The target is a type II toxin-antitoxin system mRNA interferase toxin of the RelE/StbE family, from Rhodobacterales: MTELYSIRFKSSVKKDLRSIPKQDVLRILNALEHLAQDPRPINSKPLTGRDGWRIRVGQYRAIYTINEQEIIIEVVKIGHRKNVYG

The starting binder is a nanobody (VHH) of 113 residues: EVQLVESGGGVVQPGGSLRLSCVASRISSNDSNMAWYRQTPGNQRDWLATIYPEDLTGYADSVKGRFTVSRDNAKNTVYLQMNSLRPEDTALYYCRDNNHGYWGQGTLVTVSS

Predicted structure:
Amino acid sequence: MTELYSIRFKSSVKKDLRSIPKQDVLRILNALEHLAQDPRPINSKPLTGRDGWRIRVGQYRAIYTINEQEIIIEVVKIGHRKNVYG
Amino acid sequence: EVQLVESGGGVVQPGGSLRLSCVASRISSNDSNMAWYRQTPGNQRDWLATIYPEDLTGYADSVKGRFTVSRDNAKNTVYLQMNSLRPEDTALYYCRDNNHGYWGQGTLVTVSS
Repeated sequence: MTELYSIRFKSSVKKDLRSIPKQDVLRILNALEHLAQDPRPINSKPLTGRDGWRIRVGQYRAIYTINEQEIIIEVVKIGHRKNVYG
Repeated sequence: EVQLVESGGGVVQPGGSLRLSCVASRISSNDSNMAWYRQTPGNQRDWLATIYPEDLTGYADSVKGRFTVSRDNAKNTVYLQMNSLRPEDTALYYCRDNNHGYWGQGTLVTVSS
């Protein structure tokens, strides 16, 4: 049986999404929903030097962590590629 | 105990419409990403639609334009309006609180001539 990860958003992510055009928000959210079945898709990479992963969606990136024991993904930041790592 | 209870499933002809309901108890559905999935025998559950806080919505490509997710916060209820139904939409449909991982029991939708 394939377990689906629970997807949680850090509270600050709501603010991140408000600054993004609606069409791009929809694409980002669609990509994040697929993490529940595949937490490490081909368009993701682990972060260098710290815990977490990033998934690429066009010009945007989402930073998330994977808890395999609790089967939880937490999305911690979303932003334009120029800004999300800072 | 947290419960999600789906209803509204049934038998419908191709091209028809159904509205599914998911009533939440012991949680506030308006603070969670509430989602609909469906499953056929022997397959994984497929994501269909999610409604996020502030009524932002997302859809899988297979249902975009045909299905609409909505929420009535006064009733702590999430809906899935399904239009233009096709035989391949036949499945057990589940509501899920994607923030906490709670599932409903499912409601069966059969689309057949």

The target site spans an N-terminal loop (M1, L4, Y5), a strand (S6 to F9) and helical residues from K14 to Q37. Numbering runs sequentially along each chain, not by an antibody scheme. All structures and binding outcomes here come from computation, and none has been measured. Each trial mutates the best design so far, called the template, and is compared with it.

## Trial 1: Y59D

What does Y59D, an acid in place of an aromatic ring in CDR2, do?

Prediction: The mutation is tolerated, with no clear change. Neither design can be placed reliably on the target, so there are no contacts to interpret. The starting design remains the template.

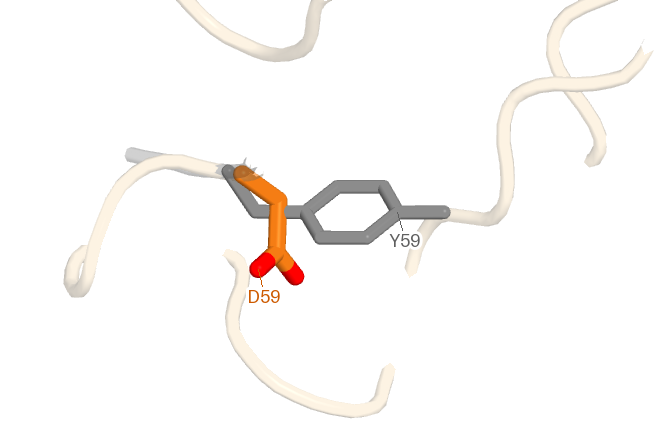
Y59D, with the old side chain gray and the new one orange; target residues, blue in close-ups, are too distant to appear here. Only one of the repeated predictions is pictured each time, with dashes for its possible hydrogen bonds; the description keeps to bonds found in a majority of the models.

## Trial 2: N98Q

Does lengthening a CDR3 amide with N98Q matter?

Prediction: The calculation favors it, and it is carried forward. The previously uncertain placement becomes defined: binder Q98 makes a backbone-to-backbone hydrogen bond with target I7 and also hydrogen-bonds to target E33. The extra methylene may let one residue link strand and helix.

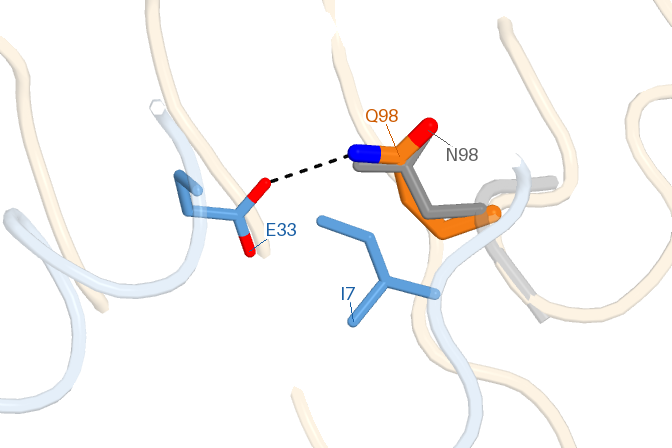
N98Q beside target I7 and E33.

## Trial 3: E54L

How does the design fare when E54L removes a charge from CDR2?

Prediction: The mutation is damaging and is dropped. Binder E54 forms a salt bridge with target R18, which leucine only grazes. Binder Y52 gains a hydrogen bond to the target L29 backbone, but binder L56 leaves target V25. Losing the charge pair is a plausible cost.

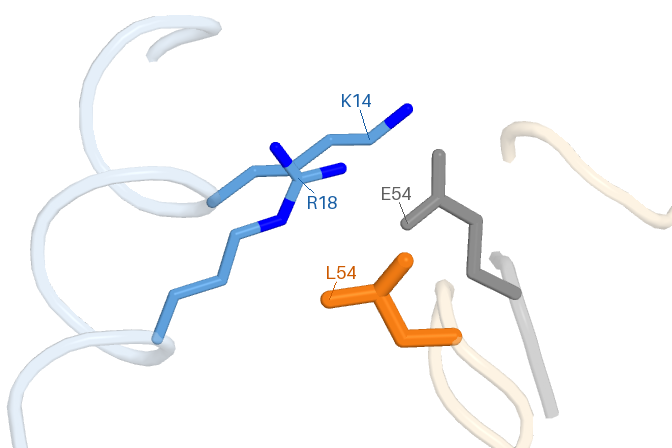
E54L near target K14 and R18.

## Trial 4: G58I

What follows when G58I gives a CDR2 glycine a branched side chain?

Prediction: This is advantageous, and I58 joins the template. Glycine has no lasting contact, whereas isoleucine rests against target L26, L29 and E33. Covering this largely nonpolar helical patch probably outweighs the lost contact between binder L56 and target V25.

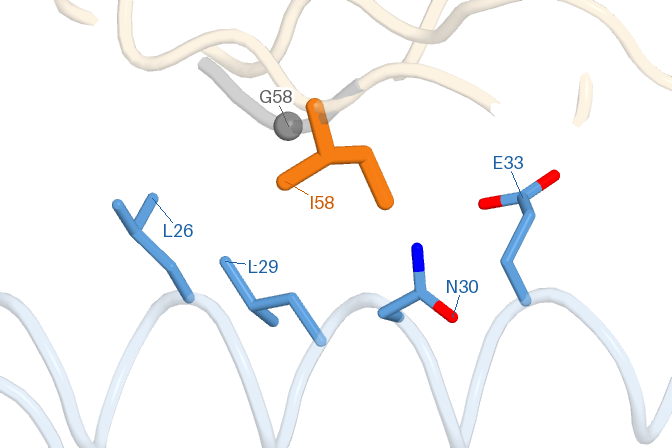
G58I with target L26, L29, N30 and E33.

## Trial 5: A35V/R96H

What is the joint effect of A35V/R96H, in CDR1 and CDR3?

Prediction: The pair is disfavored, so the template stands. Binder position 35 makes no stable contact either way. Binder R96 lies against target L4 and hydrogen-bonds to the backbone of L4 and Y5, while the shorter histidine merely brushes target S6. Binder Q98 also loses its backbone bond to target I7. New contacts from framework Q44 and R45 apparently cannot compensate, though neither mutation can be blamed alone.

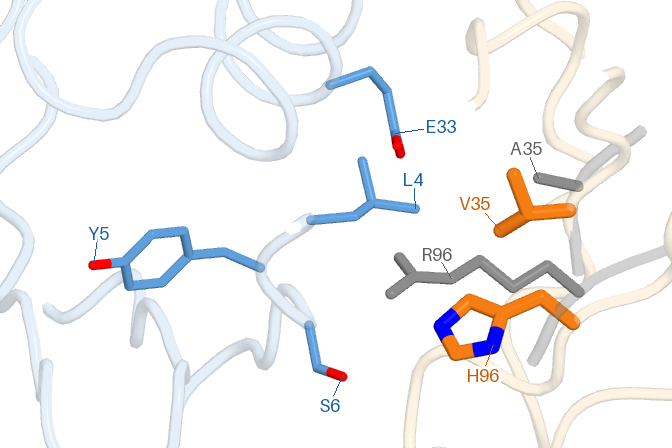
A35V/R96H with target L4, Y5, S6 and E33.

## Trial 6: Y52F/E54L

How does a less polar CDR2, with Y52F/E54L, compare?

Prediction: The calculation favors the pair, and both are kept. Binder F52 retains the ring's packing against target F9 and L29 but lacks tyrosine's hydrogen bond to E33. Binder E54, here salt-bridged to target K14, gives way to a leucine with no steady partner. Binder I58 trades target L29 for N30, which binder W47 leaves. These contacts do not explain the gain, and E54L alone is disfavored on an earlier template, so context seems to matter.

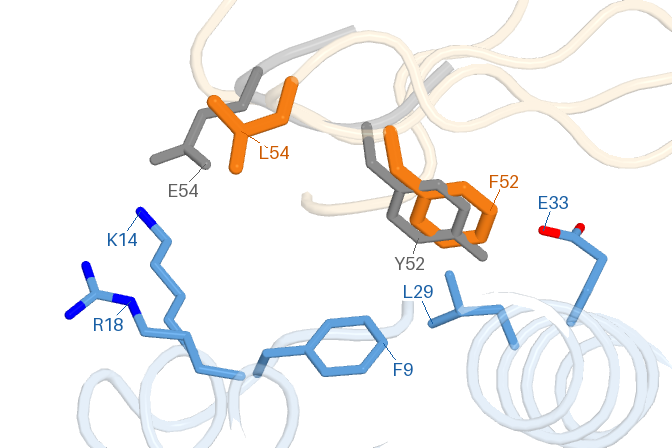
Y52F/E54L with target F9, K14, R18, L29 and E33.

## Trial 7: N99I

What happens when N99I makes a CDR3 position hydrophobic?

Prediction: It is damaging, and N99 stays. Both residues hydrogen-bond through their backbone to target R8. Isoleucine adds packing on R8, and binder I58 regains target L29, so the contacts leave the decline unexplained.

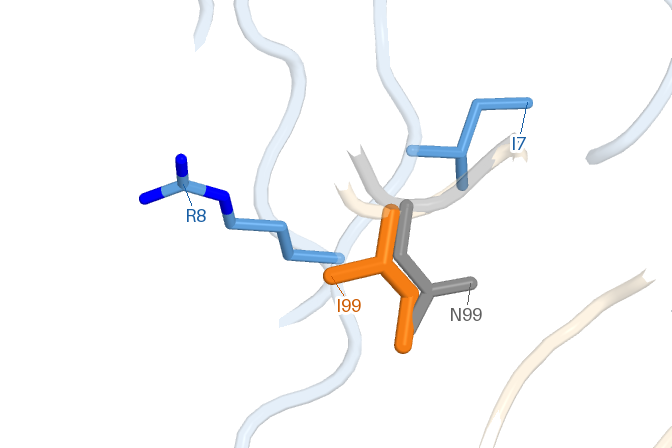
N99I beside target I7 and R8.

## Trial 8: L56F

Does an aromatic ring in CDR2, from L56F, change the outcome?

Prediction: The ring is advantageous and enters the template. Leucine touches target L26 and L29, and phenylalanine reaches V25 too, probably covering this hydrophobic patch more fully. Binder P53 and L54 now meet target K14 and R18, respectively, and binder N33 hydrogen-bonds to the target I7 backbone.

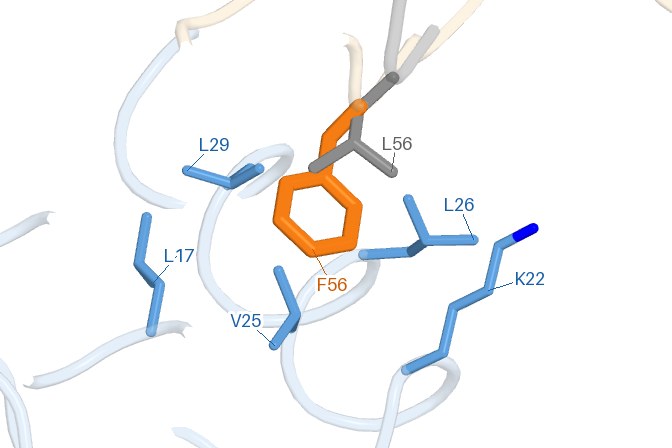
L56F among target L17, K22, V25, L26 and L29.

## Trial 9: N99T

How does N99T, a small hydroxyl-bearing residue in CDR3, fare?

Prediction: Threonine is tolerated but brings no advantage, so the template is unchanged. In this background both residues lie against target R8 and bond to it through their backbone, which fits the even result.

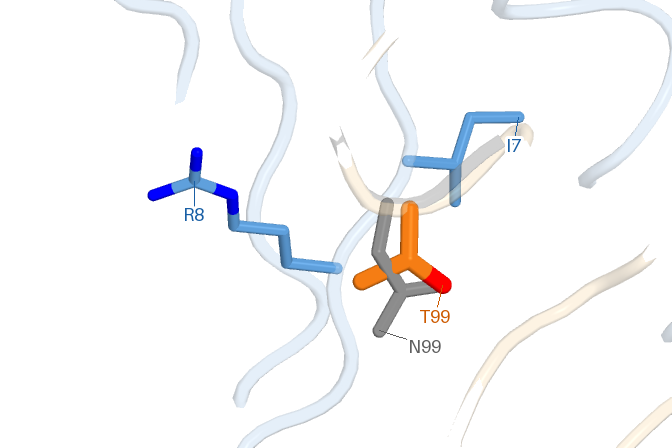
N99T beside target I7 and R8.

## Trial 10: Q98R

What does a positive charge in CDR3, from Q98R, bring?

Prediction: The calculation disfavors it, and Q98 is retained. Arginine preserves the backbone bond to target I7, adds packing there and replaces the hydrogen bond to target E33 with a salt bridge. The contacts show no obvious loss. One possibility is that burying a large charged group costs more than the bridge returns.

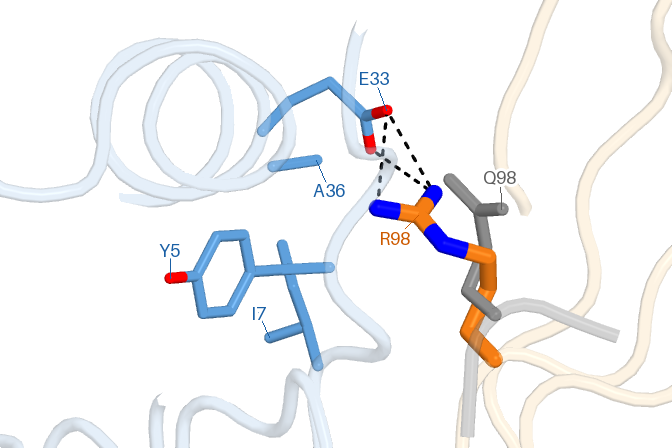
Q98R with target Y5, I7, E33 and A36.

## Trial 11: P53V/R96W

What comes of changing CDR2 and CDR3 together with P53V/R96W?

Prediction: The combination is advantageous and becomes the template. Binder V53 keeps proline's contact with target K14 and adds F9. Binder W96 gives up arginine's hydrogen bonds to the target backbone but lies against both L4 and Y5. At target I7, binder Q98 gains packing while binder N33 loses its hydrogen bond. Broader nonpolar contact may explain the gain, but the two mutations' shares cannot be separated.

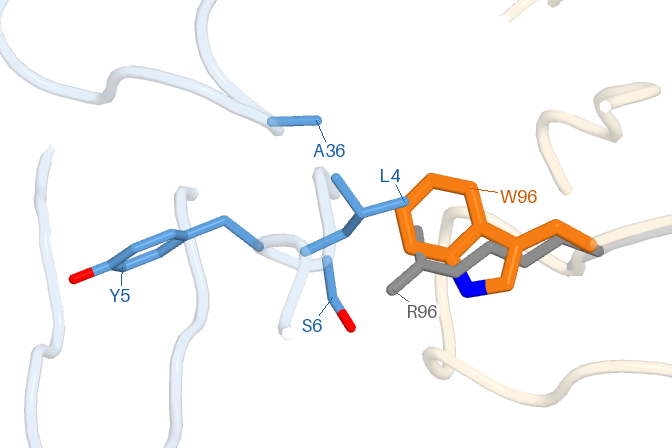
R96W with target L4, Y5, S6 and A36.

## Trial 12: F52Y

Does restoring the CDR2 hydroxyl with F52Y make a difference?

Prediction: It is tolerated without clear benefit, and F52 stays. Either ring sits against target F9 and L29. Tyrosine adds hydrogen bonds to target E33 and the L29 backbone, which may only repay the cost of taking its hydroxyl out of water.

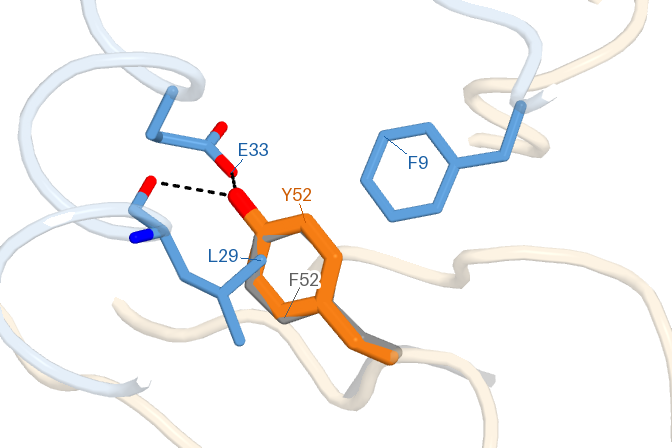
F52Y with target F9, L29 and E33.

## Trial 13: F52L

What if F52L makes the same position aliphatic?

Prediction: The calculation strongly disfavors this, and it is discarded. Leucine still touches target F9 and L29, but binder V53 loses target F9 and K14, and binder D31 loses its salt bridge to K14. In this binding arrangement, the ring seems to support the surrounding contacts.

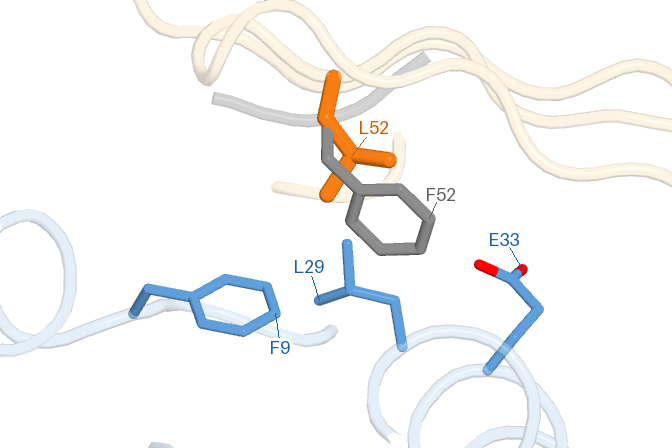
F52L with target F9, L29 and E33.

## Trial 14: F52Y/V53L

How do the adjacent CDR2 mutations F52Y/V53L compare with the template?

Prediction: They are tolerated, finishing about level, and are not adopted. Tyrosine again adds its hydrogen bonds. Binder L53 keeps valine's contacts with target F9 and K14 and extends to L17. There appears to be room for larger residues here, but little reward.

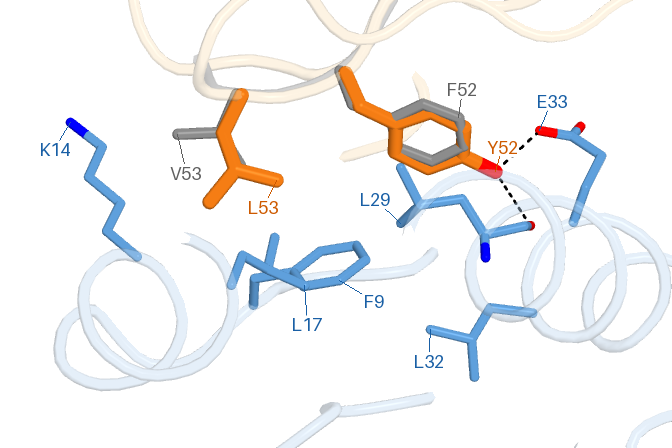
F52Y/V53L with target F9, K14, L17, L29, L32 and E33.

## Trial 15: N33L/I58L

What do leucines in CDR1 and CDR2, N33L/I58L, do?

Prediction: Together they are damaging, and neither is kept. Binder L33 settles against target I7 and F9, which asparagine only skims. Binder L58 keeps target L29 and N30 but exchanges E33 for L26. Farther away, binder W96 loses target Y5, and binder G101 loses its backbone hydrogen bond to target S6. Those losses may be the cost, and either mutation could cause them.

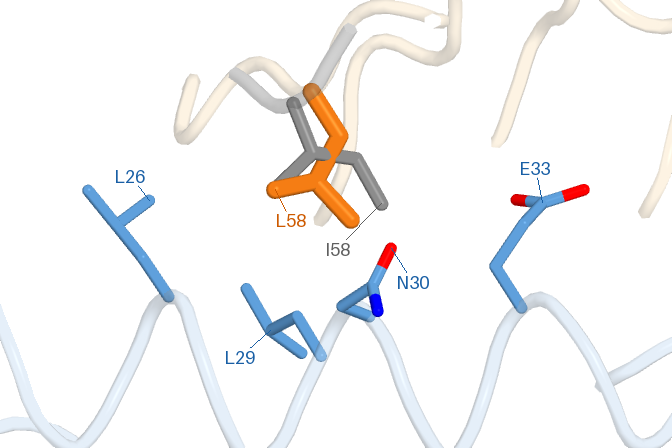
I58L with target L26, L29, N30 and E33.

## Trial 16: T57V

Does T57V, swapping a hydroxyl for a methyl in CDR2, matter?

Prediction: The swap is neutral, and the template keeps T57. Both side chains make only glancing contact with target L26, suggesting a peripheral position.

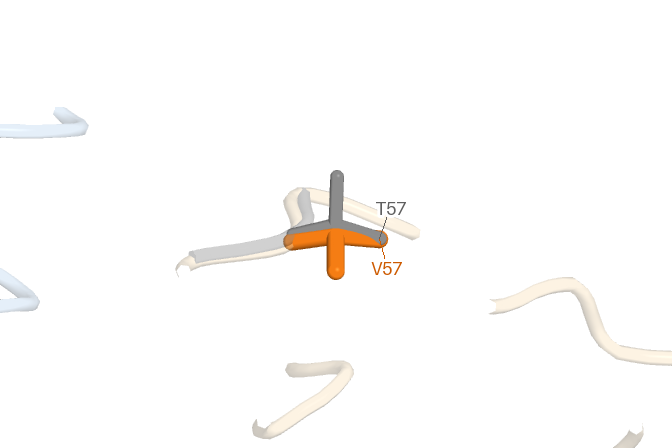
T57V, with no target residue near enough to be drawn.

## Trial 17: F56D

What results when F56D replaces a CDR2 ring with an acid?

Prediction: Aspartate is disfavored, so F56 remains. It forms a salt bridge with target K22 and still touches L26 and L29, but no longer V25. Binder V53 and L54 also lose their packing on target F9, K14 and R18. A charge pair seems a poor substitute for broad hydrophobic cover.

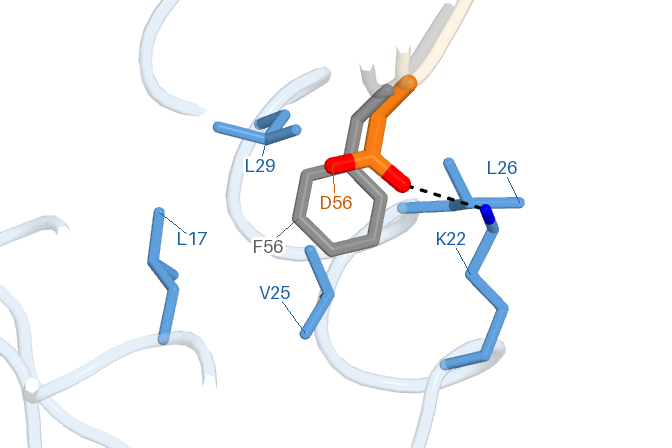
F56D among target L17, K22, V25, L26 and L29.

## Trial 18: F52L/N99D

How does F52L/N99D, a leucine in CDR2 with an acid in CDR3, fare?

Prediction: The pair is tolerated, roughly matching the template without replacing it. The nanobody sits differently on the target: binder L52 touches target L17 as well as F9 and L29, and binder D99 forms a salt bridge with target K14 instead of the backbone bond to R8. The altered placement may be why the large penalty of F52L alone disappears.

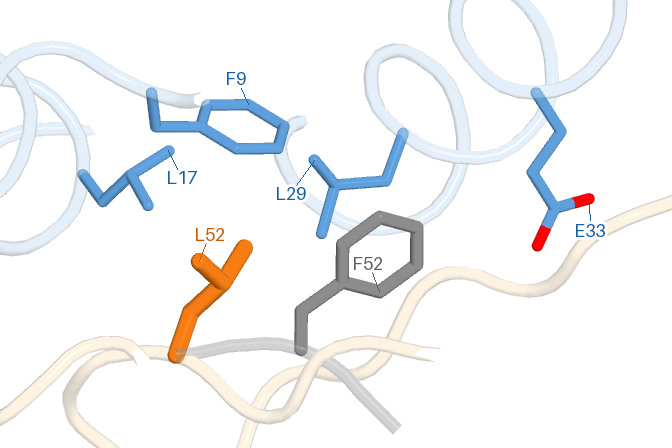
F52L with target F9, L17, L29 and E33.

## Trial 19: D31N

What happens when D31N removes a charge from CDR1?

Prediction: The calculation is indifferent, and D31 stays. The salt bridge to target K14 dwindles to a faint contact, suggesting that this charge pair contributes little.

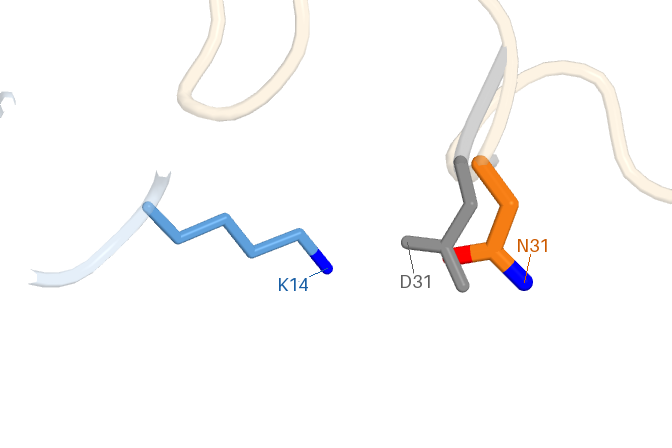
D31N beside target K14.

## The resulting design

The best design overall is the template from trial 11: EVQLVESGGGVVQPGGSLRLSCVASRISSNDSNMAWYRQTPGNQRDWLATIFVLDFTIYADSVKGRFTVSRDNAKNTVYLQMNSLRPEDTALYYCWDQNHGYWGQGTLVTVSS

It carries Y52F/P53V/E54L/L56F/G58I/R96W/N98Q. The calculation strongly favors it over the start and models its interface with confidence.

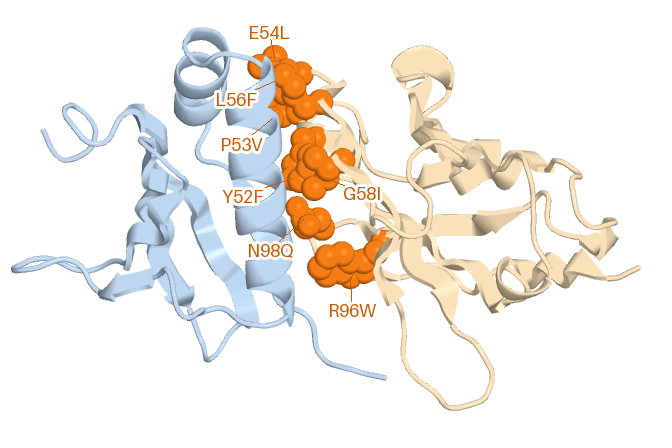
The whole final complex, with the target pale blue, the binder pale orange and side chains that differ from the start as orange spheres.

## What this target wants

The predictions favor a hydrophobic CDR2 over target F9 and the neighboring helices. Single mutations support phenylalanine at binder position 56, isoleucine at 58 and an aromatic ring at 52, where phenylalanine and tyrosine serve about equally. Binder V53 and L54 extend this surface toward target K14 and R18, although each is favored only as part of a pair.

In CDR3, the predictions favor glutamine at 98, which links target I7 and E33. The backbones of binder Q98, N99 and G101 hydrogen-bond along the target strand, and position 99 accepts asparagine or threonine. Binder W96, also introduced in a pair, covers the target's N-terminal loop alongside framework Y37, R45 and W103. Binder W47 and T50 supply further hydrogen bonds to target E33.

The predictions argue against F52L alone, F56D, Q98R and N99I, and against the pairs A35V/R96H and N33L/I58L, both of which lose a hydrogen bond to the target strand. The conservative changes at binder positions 31 and 57 matter little. An added salt bridge or hydrogen bond is no guarantee of better predicted binding: the favored design combines broad nonpolar packing with intact backbone bonding along the strand.